The starting design is an 86-residue helical minibinder modelled against the bacterial damage-inducible protein DinB.

Target sequence: MYHTVEEFLNHWDYESSETLKLLEGLTDASLPQPMYPGGRTLGRLAWHIAQTVPEMMNQTGLAVVGVDEHAPAPSTAAAIAQGYAVAAASLASEVQSKWTDASLVSTDPMYGFTWTKAESMTALISHQIHHRGQLTVLMRQAGLRVPGIYGPAQEEWAEFGMEPPAV

Starting binder sequence: SEQLSEELRENARELAKLALELGFDFEDVKNRGTEEDKQAVRETYAEFEEVLEKVEEGLKGVSSSVRRAVLRAPDLAVRLYEEFLQ

Predicted starting complex, target first:
């Protein structure tokens, strides 16, 4: 729960940079990797993460620049990463310029509920973290190197002079 | 927290729209590969550079955290364009 705009902006800076780090690791060839036969693909999951930023936060009255919630997923990893990066930067700019700490307790209709702006920001972060977990599994299944999030990846332990944990 | 001037906000928003357009221009080049598509990338990037200069000027004296937030997407667009030139 965010009590200040600064708390959110610092947290968003960290979390969005970590998400972008993963998206920059995607390749065009990896995008068709399905969760299961006929299921959501890596590319569509990544696109969904990018689409949610403007989709959710514009319901709070912001004007976040980002990819349209109805646009089909692109065939290039670069378009996905740029779509996310643009939306993440635009959200930070919109919150910085339009909200004060007092704004955070004001409410909006959200998905059939009434949420404070602080709750909407929390929901955005939580939704992104959830799907980001799915993203890392799919990236490994597609054969990509996956950088560590919240801790070293298996491949990174040597950079810290350590052995990776047993599997 | 630091509030951005109205001019900086408008330029940053324009920059975001151009960065988004540039991403789709790159997609067109990869999918179709025509000289028209490549020219669209160059033209969009030229506009992007003009607006980026205004944004960077507007960010003088702004805290490093705000500067980082505003410039992250533009910085990615620059890297993608450098790759396009190779």
């Amino acid at each position: 729960m965010y009590h200040t705009v600064e708390e959110f902006l610092n947290h968003w800076d960290y979390e969005s940079s970590e998400t972008l780090k993963l998206l920059e690791g995607l390749t065009d060839a990896s995008l068709p990797q399905p969760m299961y036969p006929g299921g959501r693909t890596l590319g569509r999951l990544a696109w969904h993460i990018a689409q949610t930023v403007p989709e959710m936060m514009n319901q709070t009255g912001l004007a976040v620049v980002g990819v349209d919630e109805h646009a089909p997923a692109p065939s290039t990893a670069a378009a996905i990463a740029q779509g996310y990066a643009v939306a993440a930067a635009s959200l930070a700019s919109e919150v910085q310029s339009k909200w004060t700490d007092a704004s955070l307790v004001s409410t909006d209709p959200m998905y059939g509920f009434t949420w404070t702006k602080a709750e909407s920001m929390t929901a955005l972060i939580s939704h992104q973290i959830h799907h980001r977990g799915q993203l890392t599994v799919l990236m490994r299944q597609a054969g990509l190197r996956v950088p560590g999030i919240y801790g070293p990846a298996q491949e990174e332990w040597a950079e810290f002079g350590m052995e990776p944990p047993a599997v | 927290s630091e509030q951005l001037s109205e001019e900086l906000r408008e330029n940053a928003r324009e920059l975001a729209k151009l960065a988004l357009e540039l991403g789709f221009d790159f997609e067109d080049v990869k999918n179709r590969g025509t000289e028209e598509d490549k020219q669209a990338v160059r033209e969009t990037y030229a506009e992007f550079e003009e607006v980026l200069e205004k944004v960077e000027e507007g960010l003088k004296g702004v805290s490093s955290s705000v500067r980082r937030a505003v410039l992250r997407a533009p910085d990615l667009a620059v890297r993608l364009y450098e790759e396009f030139l190779q």

The binder rests on DinB mainly through its first and third helices. Helix 1 follows the target loops around V65 and S75, while helix 3 lies against the target helix bearing Q82 and V86 and forms salt bridges with target D13 and E24. All structures and binding effects here are computed, not measured. Each candidate edits the baseline, the best binder so far.

The first candidate is A73L. In helix 3, A73 packs against target A85 and V86 and makes a backbone hydrogen bond to target Q82. The A73L variant is predicted to be a far weaker binder than the baseline. The model cannot place it reliably, which suggests that leucine is too large where the two helices meet.

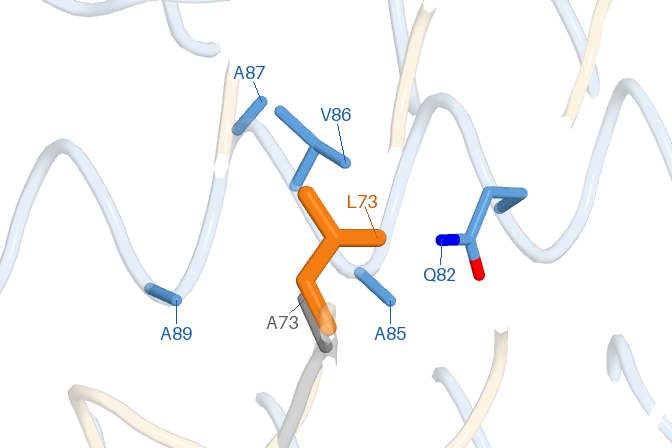
A73L laid onto the baseline pose, with the old side chain in gray, the new one in orange and target residues including Q82, A85 and V86 in blue. In every panel, a dashed line is a polar contact in that particular model; the text goes by what most predictions agree on, which may be fewer bonds.

Consider A16V, in helix 1, where alanine rests on target V65. Relative to the baseline, predicted affinity is sharply lowered. No dependable pose emerges. Valine branches right beside the backbone, a shape that may fit poorly here and is generally less suited to helices.

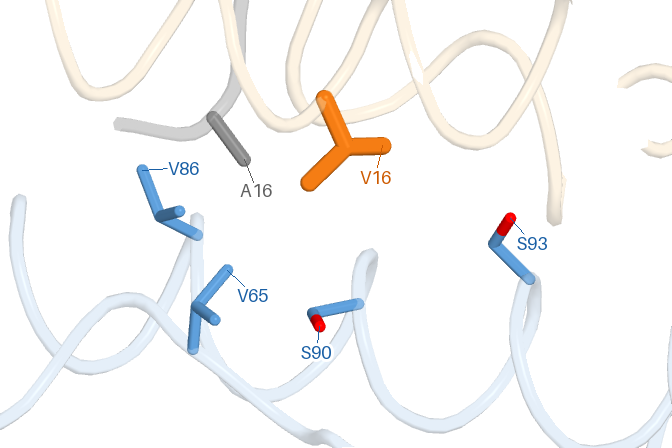
A16V beside target V65, V86, S90 and S93.

L80S replaces a helix 3 leucine that lies against target A78. Given this edit, the model would expect essentially unaltered binding, so the baseline stays. Serine only grazes A78. Among other shifts, binder R72 gains a hydrogen bond to target S17, and a backbone bond to target Q82 passes from binder A19 to A77. The leucine's packing seems dispensable, or is offset by these changes.

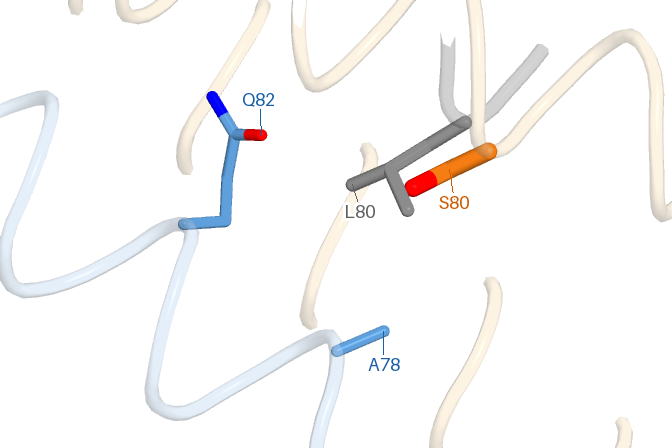
L80S near target A78 and Q82.

Binder L20, in helix 1, sits against target G66 and V86. With L20F in place, the modelled binder appears to underperform the baseline by a wide margin. Its placement becomes uncertain, perhaps because a rigid ring cannot settle into the space leucine occupies.

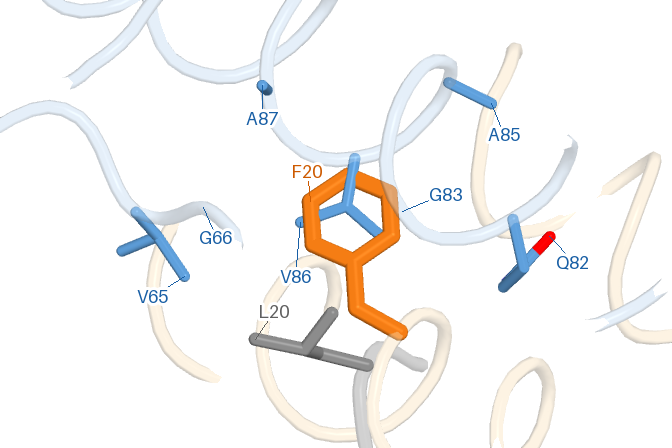
L20F overlaid on the baseline pose, among target V65, G66, G83 and V86.

A77L enlarges a helix 3 alanine that only brushes target Q82. The prediction flags it as probably much looser than the baseline. No convincing complex forms, so light contact need not mean spare room: leucine may crowd Q82, which hydrogen-bonds to the binder's backbone.

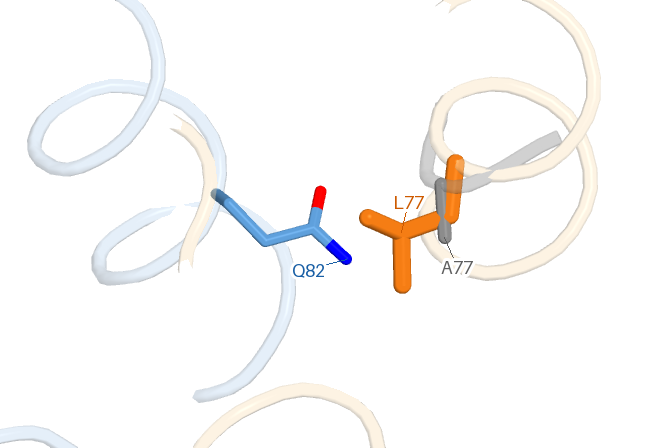
A77L overlaid on the baseline pose, next to target Q82.

V66T puts a hydroxyl on a helix 3 residue in marginal contact with target Q96. This variant is no different from the baseline in predicted binding, and is not kept. Threonine holds no lasting target contact, while binder R13 gains a salt bridge to target E94. A swap of similar shape seems tolerable at this peripheral site.

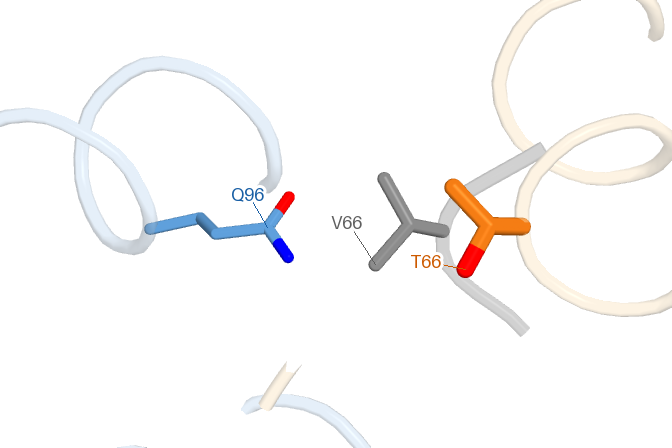
V66T near target Q96.

Consider R72Y, in helix 3, where arginine forms a salt bridge with target D13 and leans on target L20. Computed affinity falls far below the baseline. Tyrosine keeps the packing but loses the salt bridge, pointing to the positive charge as the useful feature.

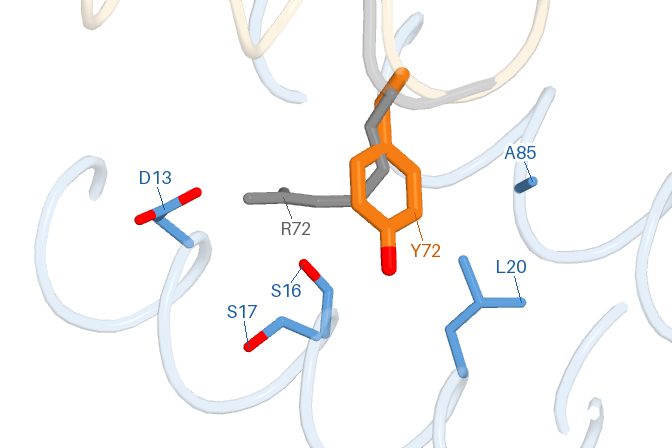
R72Y with target D13, S16, S17 and L20.

L80K puts a charge in place of the leucine that meets target A78. Given this edit, the model would expect greatly diminished binding. It finds no reliable pose. Since serine was tolerated, the trouble probably lies in what lysine brings more than in the loss of leucine.

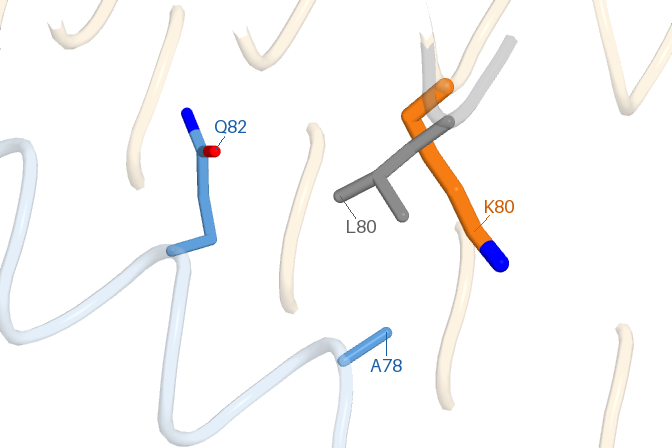
L80K beside target A78 and Q82.

L20Y returns to the binder leucine lying on target G66 and V86. With tyrosine in place, the binder is predicted to fall far short of the baseline. Yet the ring keeps both contacts and reaches target V67 and G83, and binder F24 picks up target P74. These contacts do not explain the loss, though fitting in an aromatic ring may carry a cost.

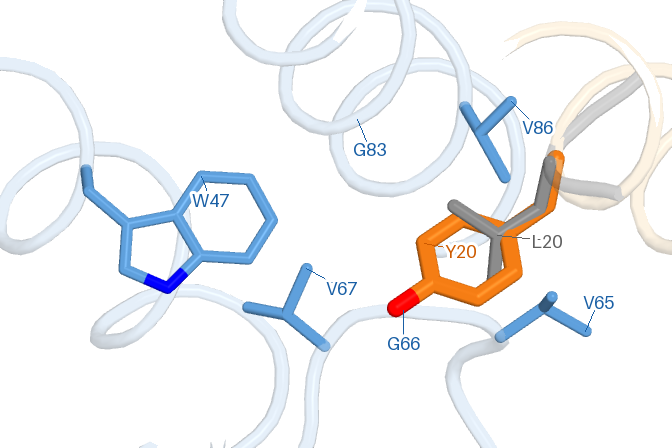
L20Y among target W47, G66, V67, G83 and V86.

L20V shortens that same side chain against target G66 and V86. It is flagged in the model as probably much looser than the baseline, and its docking is uncertain. With both larger and smaller replacements faring badly, the site appears to select for leucine's shape as well as its hydrophobicity.

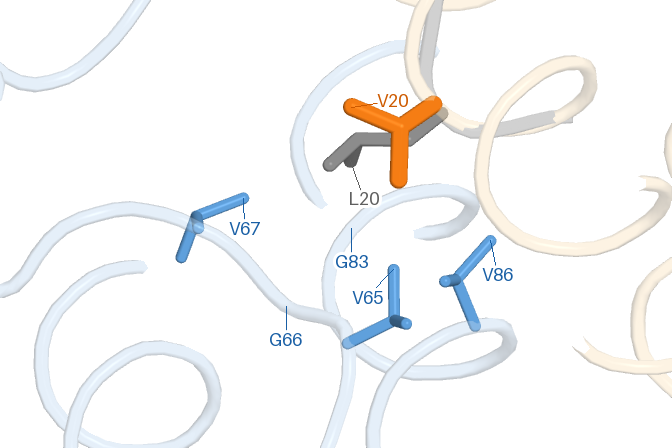
L20V overlaid on the baseline pose, with target G66, V67 and V86.

S63R changes a serine in the loop before helix 3 that has no persistent target contact. The S63R variant is predicted to be a far stronger binder than the baseline, and becomes the new baseline. Arginine makes no stable contact in this model either, so direct contacts leave the gain unexplained. Longer-range attraction to acidic target residues is one possibility.

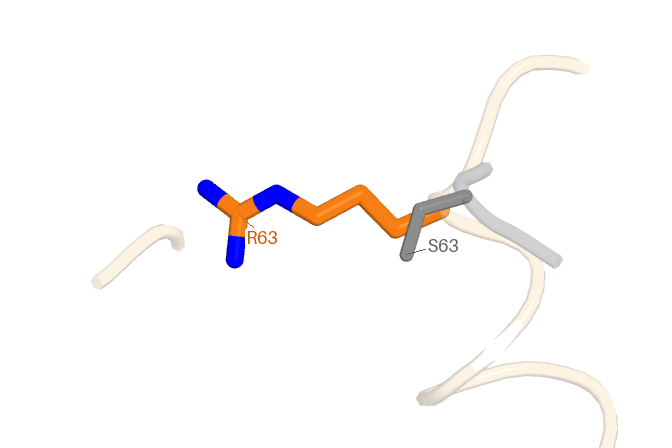
S63R in the binder loop, with no target residue close enough to draw.

Consider L80K again, now alongside R63, replacing the leucine on target A78. Relative to the baseline, expected affinity is steeply lowered. Lysine scarcely reaches A78. The same outcome on two backgrounds suggests that a long, positive side chain is ill suited to this small nonpolar patch.

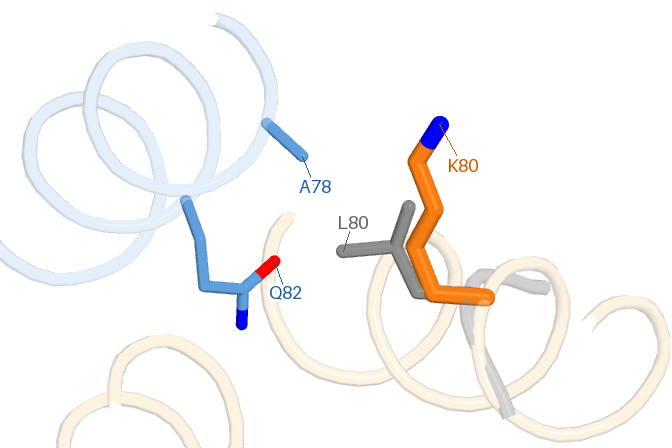
L80K on the R63 background, near target A78 and Q82.

L80T swaps the same leucine over target A78 for a small, branched residue. Here the model would expect diminished binding. Threonine has no consistent target contact, and binder A19 loses its backbone bond to target Q82. Serine lost that bond without penalty, so threonine's branching or the changed baseline may account for the difference.

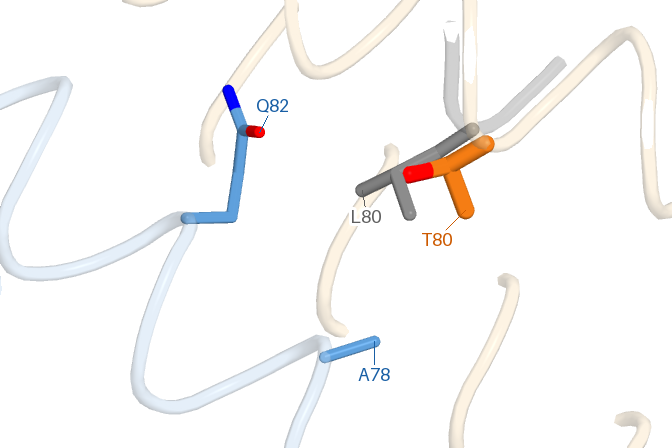
L80T with target A78 and Q82.

R72D reverses the charge of the arginine that pairs with target D13 and touches target L20. With it in place, the modelled binder appears to underperform the baseline. Aspartate sits close to D13, where like charges should repel. Together with R72Y, this argues for preserving the salt bridge.

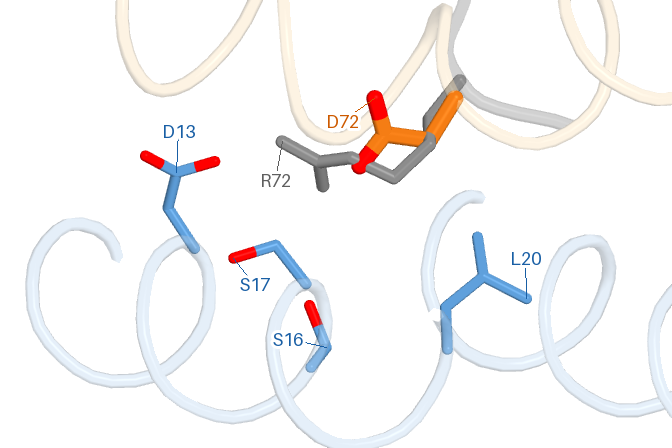
R72D facing target D13, S16, S17 and L20.

G23I adds a side chain where helix 1 just skims target A79 and Q82. The prediction flags it as probably far looser than the baseline. Isoleucine packs against both, but binder A19 loses its bond to Q82 and binder F24 leaves target W47. Binder E27 trades packing on target T76 for a hydrogen bond. The added bulk may wedge the helix out of its seat.

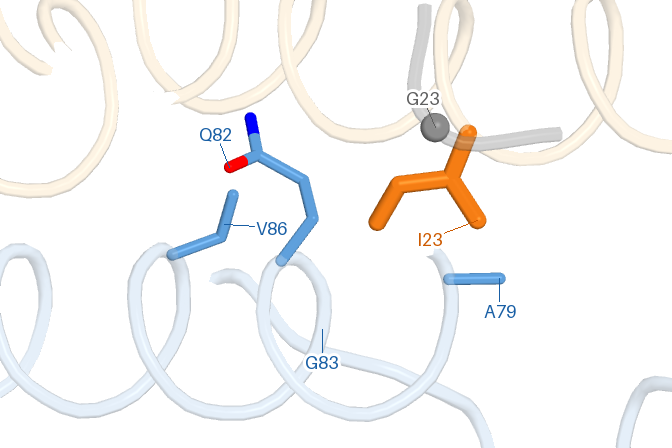
G23I beside target A79, Q82, G83 and V86.

A16L revisits the helix 1 alanine on target V65. This variant is a stronger predicted binder than the baseline, and the edit is carried forward with S63R. Leucine reaches target V86, A89 and S90, although binder Q3 loses its contacts with target S97 and binder A19 its bond to target Q82. Leucine branches farther from the backbone than valine, which probably lets it span the gap without crowding its own helix.

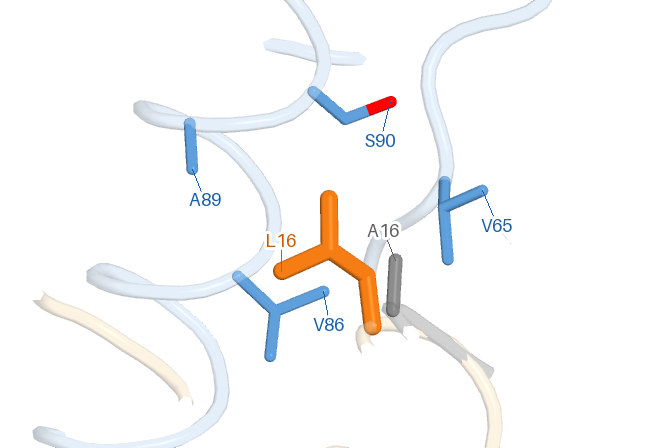
A16L among target V65, V86, A89 and S90.

Consider L4F, in the binder's N-terminal loop, where leucine has no settled target contact. Predicted affinity is raised, and the edit joins the baseline. Phenylalanine lies against target S93, Q96 and S97, with a hydrogen bond between its backbone and that of Q96. Binder Q3 now packs on S97 and bonds to the backbones of target S97 and W99, while binder R13 loses a salt bridge to target E94. The ring may anchor an otherwise loose end.

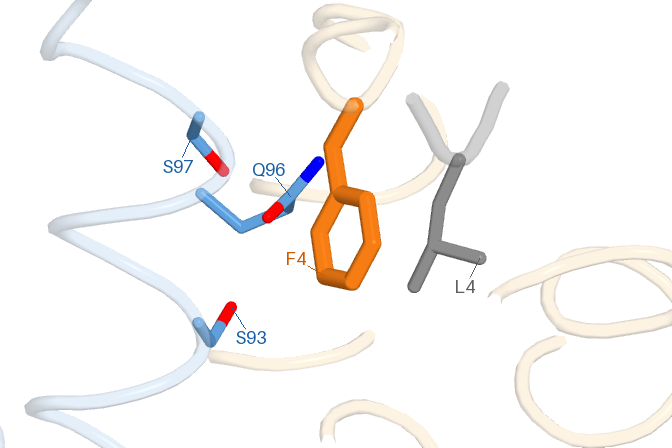
L4F alongside target S93, Q96 and S97.

S65T adds a methyl group to a helix 3 serine that hydrogen-bonds to target N10 and packs on both N10 and target D13. Given this edit, the model would expect diminished binding. Threonine keeps those contacts, and binder R13 and F24 gain contacts with target E94 and V67. However, binder N31 loses its bond to target S75, and binder V66 and R68 lose packing on target L9 and D13, respectively. The methyl may shift how the whole binder sits.

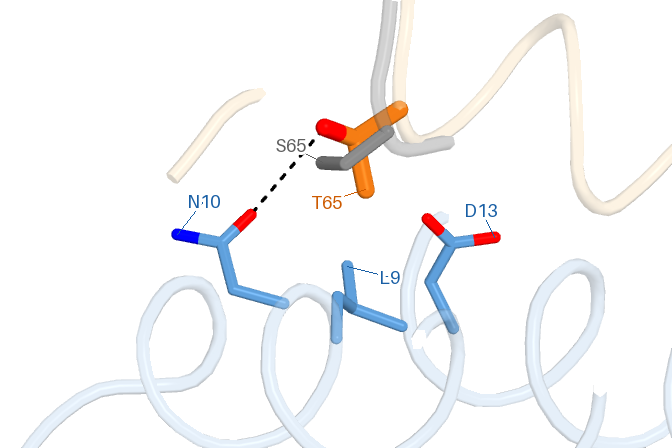
S65T next to target L9, N10 and D13.

The best design overall is L4F+A16L+S63R, which has a confidently modelled interface and is predicted to bind far better than the start.

Final binder sequence: SEQFSEELRENARELLKLALELGFDFEDVKNRGTEEDKQAVRETYAEFEEVLEKVEEGLKGVRSSVRRAVLRAPDLAVRLYEEFLQ

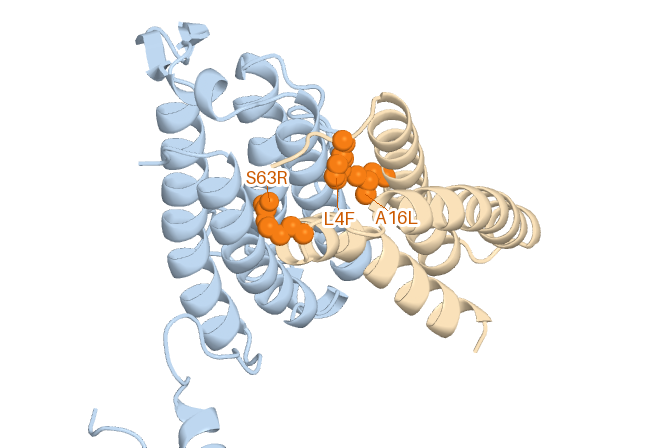
The whole final complex, with DinB in pale blue, the binder in pale orange and the side chains of L4F+A16L+S63R as orange spheres.

Against DinB, the predictions favor a closely fitted nonpolar center around target V65 and V86. That means leucine at binder positions 16 and 20, with small residues at binder G23, A73 and A77, near target Q82. They disfavor bulk at those small positions, valine at 16 or 20, and aromatic rings at 20, even when the replacement adds contacts.

Around this center, they favor positive charge facing the target's acidic residues. Binder R72 pairs with target D13, and in the final model binder R63 forms a salt bridge with target E6, a plausible late clue to its benefit. Binder K30, R68 and R79 also form salt bridges, and binder E27 and N31 hydrogen-bond to target S75, though no edit tests these. At the edges, the predictions prefer phenylalanine at binder position 4, serine over threonine at 65, and leucine or serine over lysine or threonine at 80, while position 66 accepts either valine or threonine.